The target is a T9SS type A sorting domain-containing protein from Flavobacteriaceae.

Target sequence: CLGTVTSATYTFTTEMDPSLSTEEFESNNSISHFYNVNTNDLTFKSSSLPFTNVEIYSILGQQVLNNKLSETNETISLSNLTDGIYIAKVSVDGRTEAIKFVKK

Starting minibinder sequence: SGGDEEDEEFEREFKEREKYNREYIKELEKLAKNAPPEEQEIIREIIEDEERQFRKLREEYEARKRAQ

A model of the two together, with the target as the first chain:
């Protein structure tokens, strides 16, 4: 018989909200974009980390633009693109975010 | 100093983003009316993504105003 000293090791009910830290990690850096239809400019903004690169692809997957970036607020001129649907991939700190947009 | 000037710039930036968002969505709606069906679906997805992004931006803007 094991001289039983019972210590309540795990008596807590795990009603902790598991999203407390996770949401903060995923929103440590937020990215937004804006399209100016009057100038055909696409602007990207990052809350804290600077962009490093942008690539733009046609909907068929052909790369039509590849620019190095360095700021948290970057504007890309789309005036030389033909009208159509595109995918822009922006890079921040080794991660890539993609958006779809229409050039007209 | 810093607080007042930052608040005015933040509000101006938000209103400018709101304007761009509205104008872009209007153009997307026009394009969707005349687009082939498969392009209409893609344009609709873009509109939904733009609206979702702006709602998050508005929530952040209102939260910052309340914290003042």
């Amino acid at each position: 018989c094991l001289g039983t000293v019972t210590s309540a090791t795990y008596t807590f009910t795990t009603e902790m909200d598991p999203s407390l830290s996770t949401e903060e990690f995923e929103s440590n850096n937020s990215i937004s974009h804006f399209y100016n239809v009057n100038t055909n400019d696409l602007t990207f903004k990052s809350s804290s980390l600077p962009f490093t690169n942008v690539e733009i692809y046609s909907i068929l997957g052909q790369q039509v633009l590849n620019n190095k970036l360095s700021e948290t607020n970057e504007t890309i001129s789309l005036s030389n693109l033909t009208d159509g649907i595109y995918i822009a991939k922006v890079s921040v700190d080794g991660r890539t975010e993609a958006i779809k947009f229409v050039k007209k | 100093s810093g607080g007042d000037e930052e608040d005015e710039e933040f509000e101006r930036e938000f209103k400018e983003r709101e304007k761009y968002n509205r104008e872009y969505i209007k153009e997307l709606e026009k394009l969707a009316k005349n687009a082939p069906p498969e392009e209409q679906e893609i344009i609709r997805e873009i509109i939904e993504d733009e609206e979702r992004q702006f709602r998050k931006l508005r929530e952040e803007y209102e939260a910052r105003k309340r914290a003042q």

Every structure and every effect on binding described here comes from computation, not from experiment.

Round 1 makes the changes Y24V/E27W in the binder's first helix, and the predicted effect is strongly negative. Y24 lies against target Y35 and V37 and hydrogen-bonds to the backbone of target V102, while E27 also rests on V37. Valine lacks tyrosine's reach and hydroxyl, and tryptophan adds bulk, but the variant cannot be placed reliably, so the cause is uncertain. The starting sequence remains the working design.

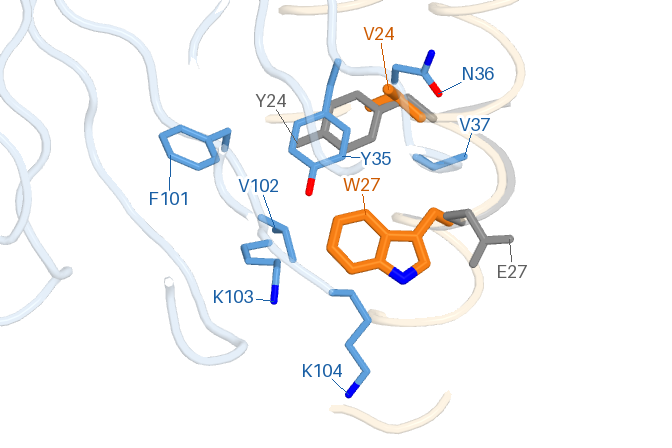
Y24V/E27W overlaid on the earlier pose near target Y35, V37 and V102, with old side chains gray, new ones orange and target residues blue. Only one of the repeated predictions is pictured each time, with dashes for its possible hydrogen bonds; the discussion ignores those that don't recur across predictions.

With E23V/L28I/I42V/Q53N in round 2, the binder is much less likely to bind, by the model. Positions 28 and 42 keep their contacts with target V102 and I85. V23, however, cannot make glutamate's hydrogen bond to target N38, and N53 retains the bond to the backbone of target H33 but loses its side-chain bond and the contact with S32. These polar losses may be responsible, though none is isolated.

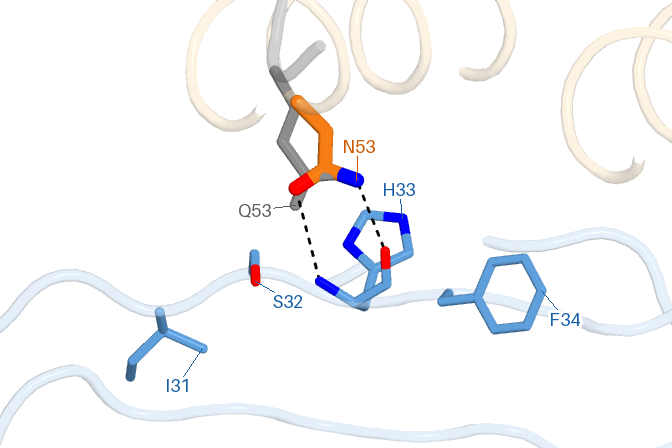
Q53N beside target S32 and H33.

Round 3 tries Q53S alone, and the modelled interface deteriorates. From the second helix, glutamine reaches target S32 and hydrogen-bonds to both the backbone and side chain of H33. Serine only grazes H33, suggesting that a polar group here also needs length.

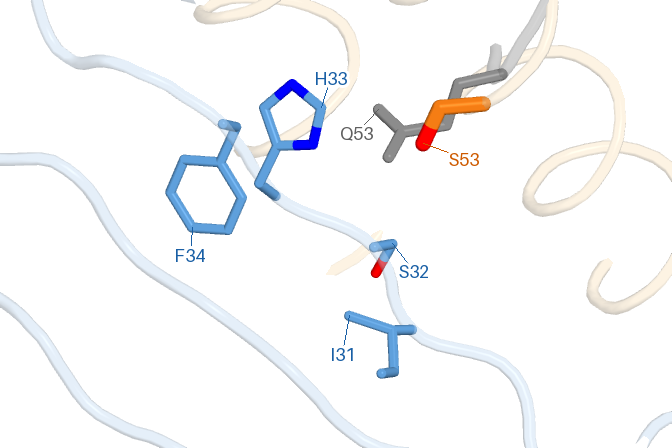
Q53S next to target S32 and H33.

In round 4, R17D/K56R gives a better predicted binder and becomes the working design. R17 holds a positive charge near target K45, whereas D17 forms a salt bridge with that lysine and still contacts target F34. R56 hydrogen-bonds to the backbone of target I31, where K56 has no lasting contact. Either change could account for the gain.

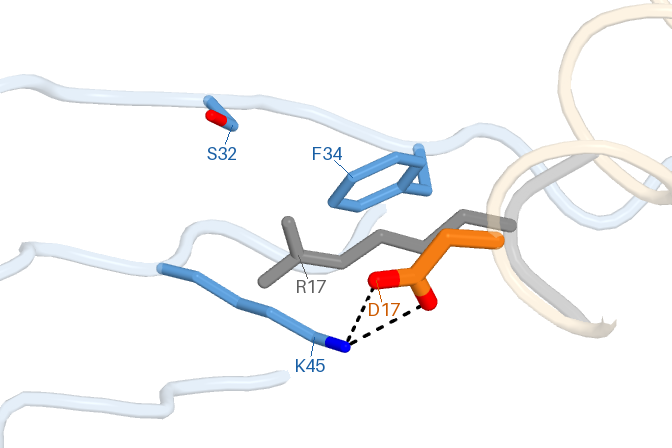
R17D with target F34 and K45.

K26R, in round 5, leaves the prediction essentially unchanged and is not kept. Neither lysine nor arginine at this first-helix position engages the target consistently.

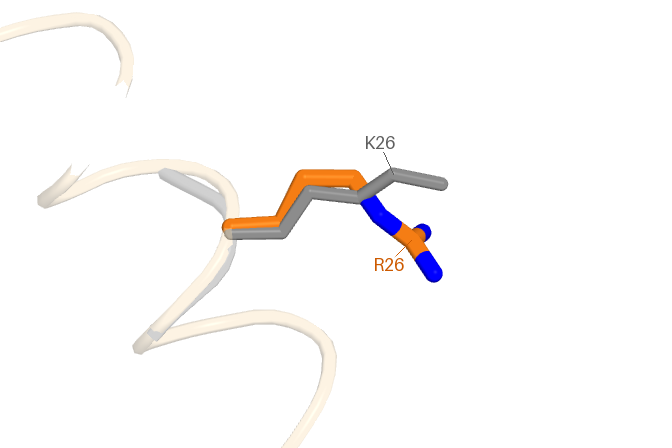
K26R, with no target residue near enough to be drawn.

Round 6 introduces I43E, and the modelled interface deteriorates sharply, leaving no dependable pose. I43, in the second helix, only brushes target I85 and V102, so lost contacts explain little. A charge may be costly beside these hydrophobic residues, or the isoleucine may help hold the binder's helices together.

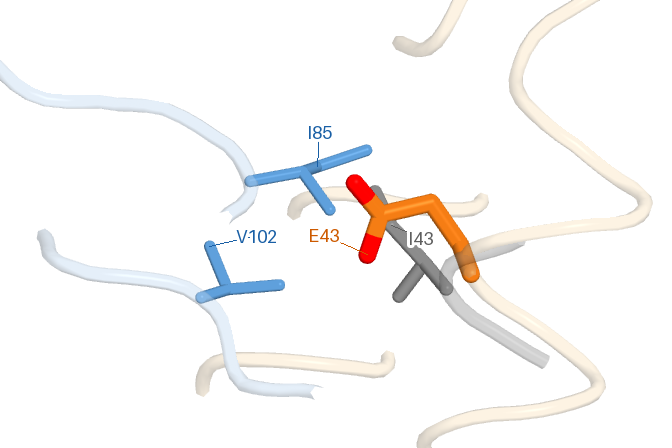
I43E near target I85 and V102.

For L57V in round 7, the predicted effect is positive, and the change joins the working design. Valine leans on target F34 just as leucine does. Elsewhere, binder F54 now meets F34 and binder E60 hydrogen-bonds to target S30, while binder E27 leaves target V37. The smaller side chain perhaps lets this end of the second helix settle more closely.

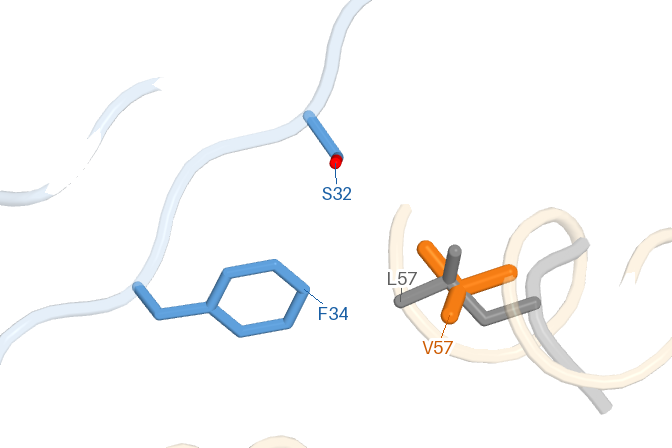
L57V beside target S32 and F34.

Round 8 pairs L28F/Q53R and yields a far poorer predicted binder. Both changes enlarge a contact residue: L28 sits on target V102, and Q53 hydrogen-bonds to target H33. Crowding at either site is plausible, but there is no reliable pose in which to check it.

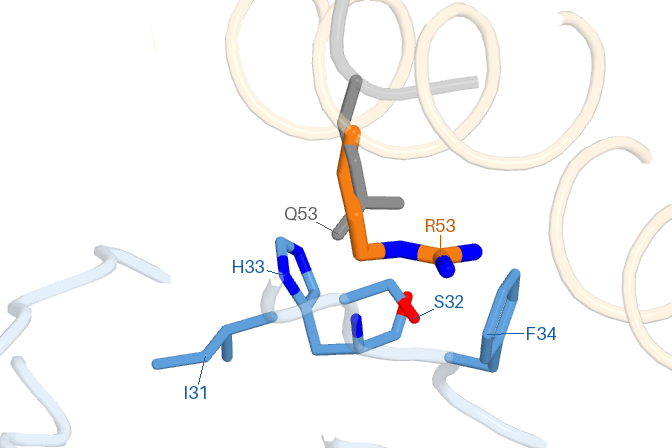
Q53R overlaid on the earlier pose near target S32 and H33.

Y24F/R64H, in round 9, has a large negative predicted effect. The binder adopts a different pose, with F24 against target K100, F101 and V102 instead of Y35 and V37. Position 64 has no stable target contact in either form, so the likelier cause is the missing tyrosine hydroxyl and its hydrogen bond to the target's V102 backbone.

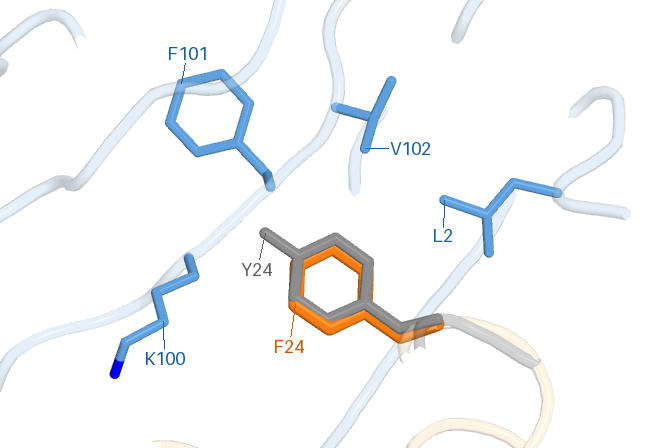
Y24F near target K100, F101 and V102, with the old binder overlaid on the new pose.

Round 10 brings E8A/E16R/Y20D/N21T into the first helix, and the modelled interface improves. All four are carried into the working design, although the contacts do not explain the gain. Position 8 stays clear of the target, D20 touches target N36 as the tyrosine does, and T21 just reaches target F34. R16 even puts a positive charge near target K45.

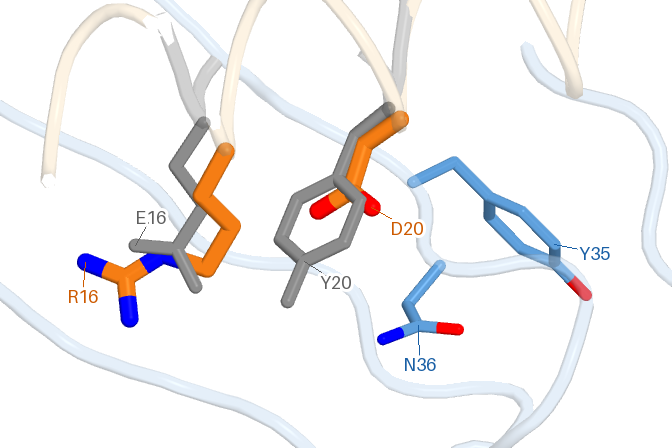
Y20D/E16R with target Y35 and N36.

After D17R/E23Q/L28Y/Q53L in round 11, the design is far less likely to bind, by the model, and has no trustworthy pose. The changes reverse the charge facing target K45, neutralize the partner of target N38, add bulk at target V102 and remove the amide that bonds to target H33. Their separate costs are unknown.

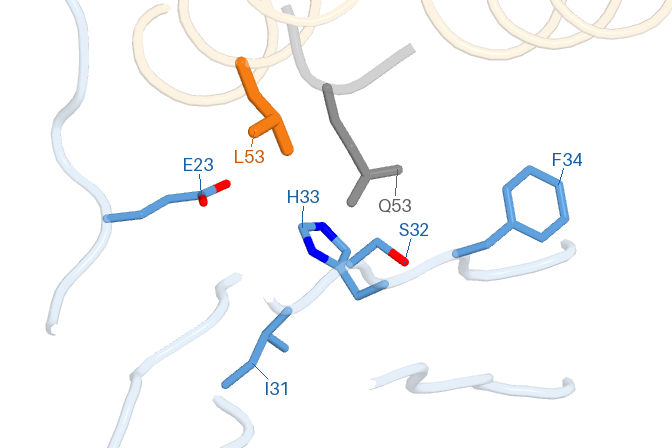
Q53L with target S32 and H33.

Round 12 tests G2L/E5A/D20E/E39D, with a neutral predicted effect, so the working design stands. Positions 2 and 5 make no sustained target contact, and D39 rests on target I85 as E39 does. The longer E20 adds a hydrogen bond to target N36 without any evident net benefit.

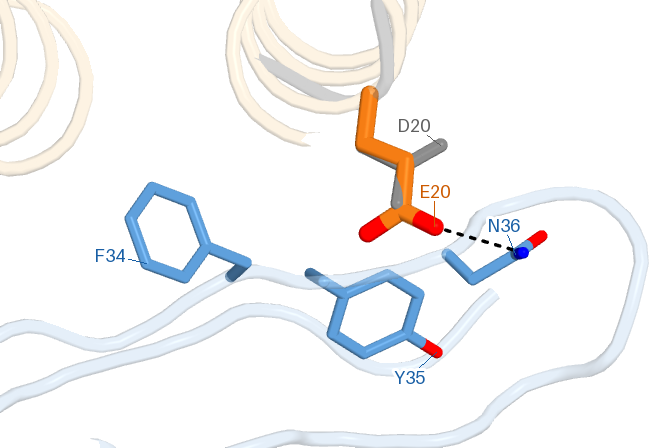
D20E beside target F34, Y35 and N36.

E13D/K19R/Y24R/E39D makes a much poorer predicted binder in round 13, and the model cannot place it with confidence. E39D is tolerated in round 12, and K19 hardly reaches target N38. Suspicion therefore falls on shortening E13, which forms a salt bridge with target K45, and especially on replacing the Y24 ring against target Y35 and V37 with a charged chain.

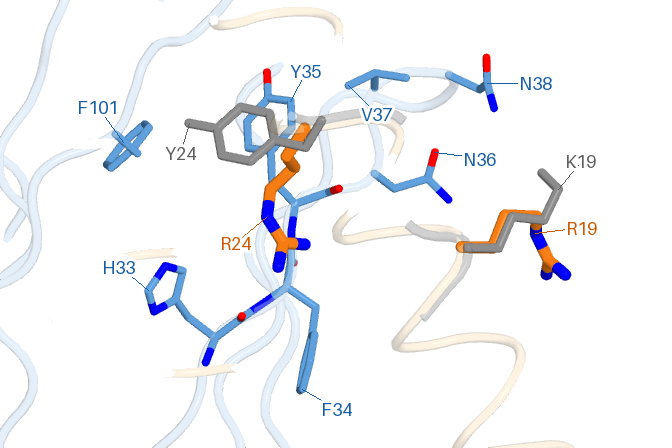
Y24R/K19R overlaid on the earlier pose near target Y35, V37 and N38.

Round 14 combines Y24N/I43E, and the predicted effect is heavily negative. N24 scarcely reaches target Y35 and V37 and loses the bond to the V102 backbone, while E43 skims target I85. The pose shifts, breaking hydrogen bonds from binder E23 to target N38 and from binder Q53 to the target's H33 side chain. Since I43E is damaging alone in round 6, the share due to Y24N is unclear.

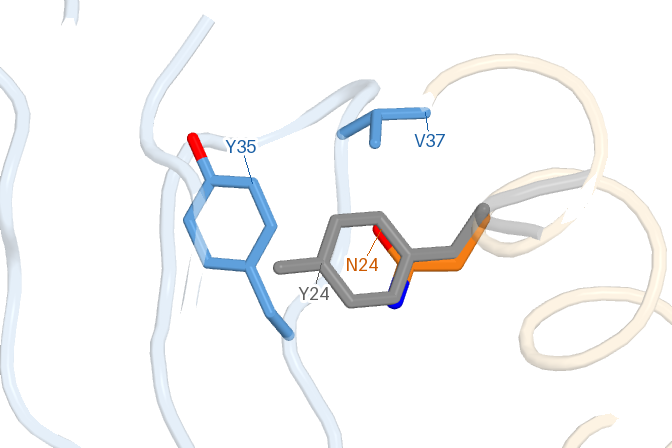
Y24N near target Y35 and V37, with the old binder overlaid on the new pose.

With D17V/Q53L in round 15, the modelled interface deteriorates greatly. V17 gives up the salt bridge to target K45 and most of its contact with F34. L53 still fits against target S32 and H33 but cannot hydrogen-bond to them. Both sites seem to suit polar side chains, although their effects are not separated here.

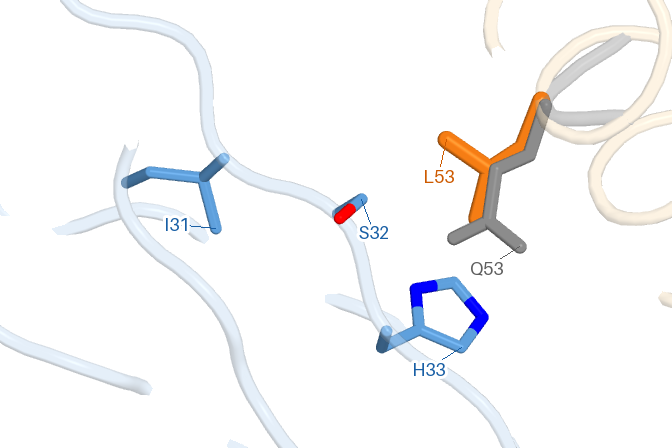
Q53L near target S32 and H33, with the old binder overlaid on the new pose.

Round 16 applies I42V/E50Q/Q53N/R56Q to the second helix, giving an equivalent predicted binder that is not adopted. V42 stays on target I85, Q50 keeps a hydrogen bond to target H33, and N53 and Q56 preserve the bonds to the target backbone at H33 and I31. Binder D49 gains a bond to H33, perhaps replacing the one lost at position 53. This points toward E23V or L28I as the trouble in round 2, though the surrounding sequence differs.

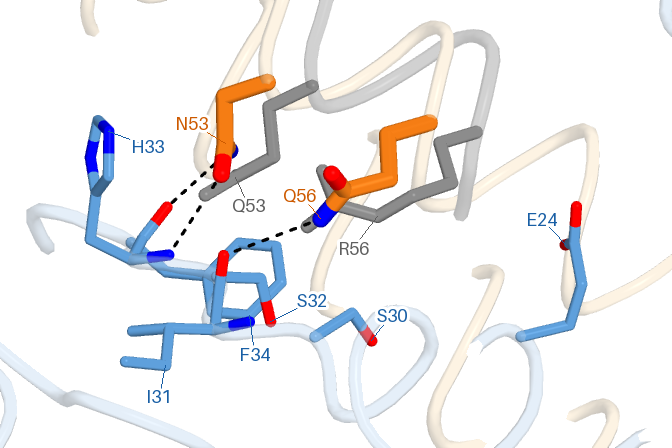
Q53N/R56Q alongside target I31, S32 and H33.

In round 17, D17N is about as likely to bind as the working design, by the model, and is not retained. Asparagine keeps the contact with target F34 but not the salt bridge to K45, and binder R16 no longer sits near that lysine. The bridge thus appears dispensable, so any contribution from position 17 in round 4 may come from removing arginine.

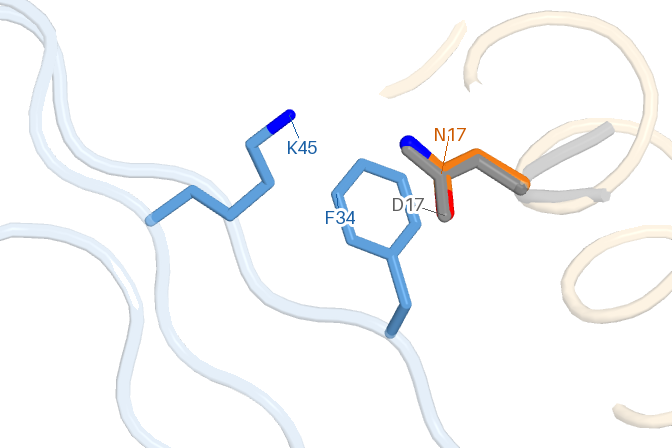
D17N with target F34 and K45.

The best design overall is the one from round 10, carrying E8A/E16R/R17D/Y20D/N21T/K56R/L57V. It is a far better predicted binder than the start, and its interface is modelled with confidence.

Final sequence: SGGDEEDAEFEREFKRDEKDTREYIKELEKLAKNAPPEEQEIIREIIEDEERQFRRVREEYEARKRAQ

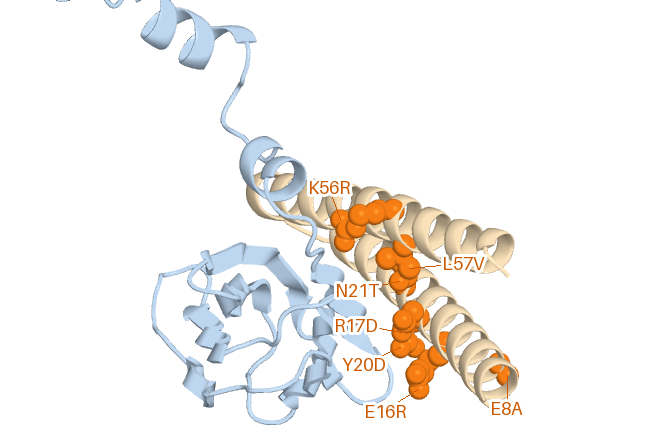
The final complex, with the target pale blue, the binder pale orange and side chains that differ from the start as orange spheres.

Against this target, the predictions favor two helices covering the strand from I31 to N36 and the patch around I85, K100, F101 and V102. Binder position 24 appears to need tyrosine, with its ring on target Y35 and V37 and a hydrogen bond to the V102 backbone. Every variant replacing it fares far worse, though each carries other changes too. Position 53 suits an amide that reaches the target's H33 backbone: glutamine, or asparagine in some settings. Hydrogen-bonding side chains at binder positions 23, 50 and 56 engage target N38, H33 and I31.

The favored designs also keep moderate-sized hydrophobic residues at binder positions 28, 42, 43 and 46, facing the patch around target I85 and V102, and valine at 57 is preferred to leucine against target F34. Binder E13 and E45 pair with target K45 and K100, and position 17 accepts aspartate or asparagine. The clearest things to avoid are glutamate at 43 and serine at 53. On evidence from combined changes only, the predictions also disfavor aromatics at 28, leucine or arginine at 53, and arginine or valine at 17.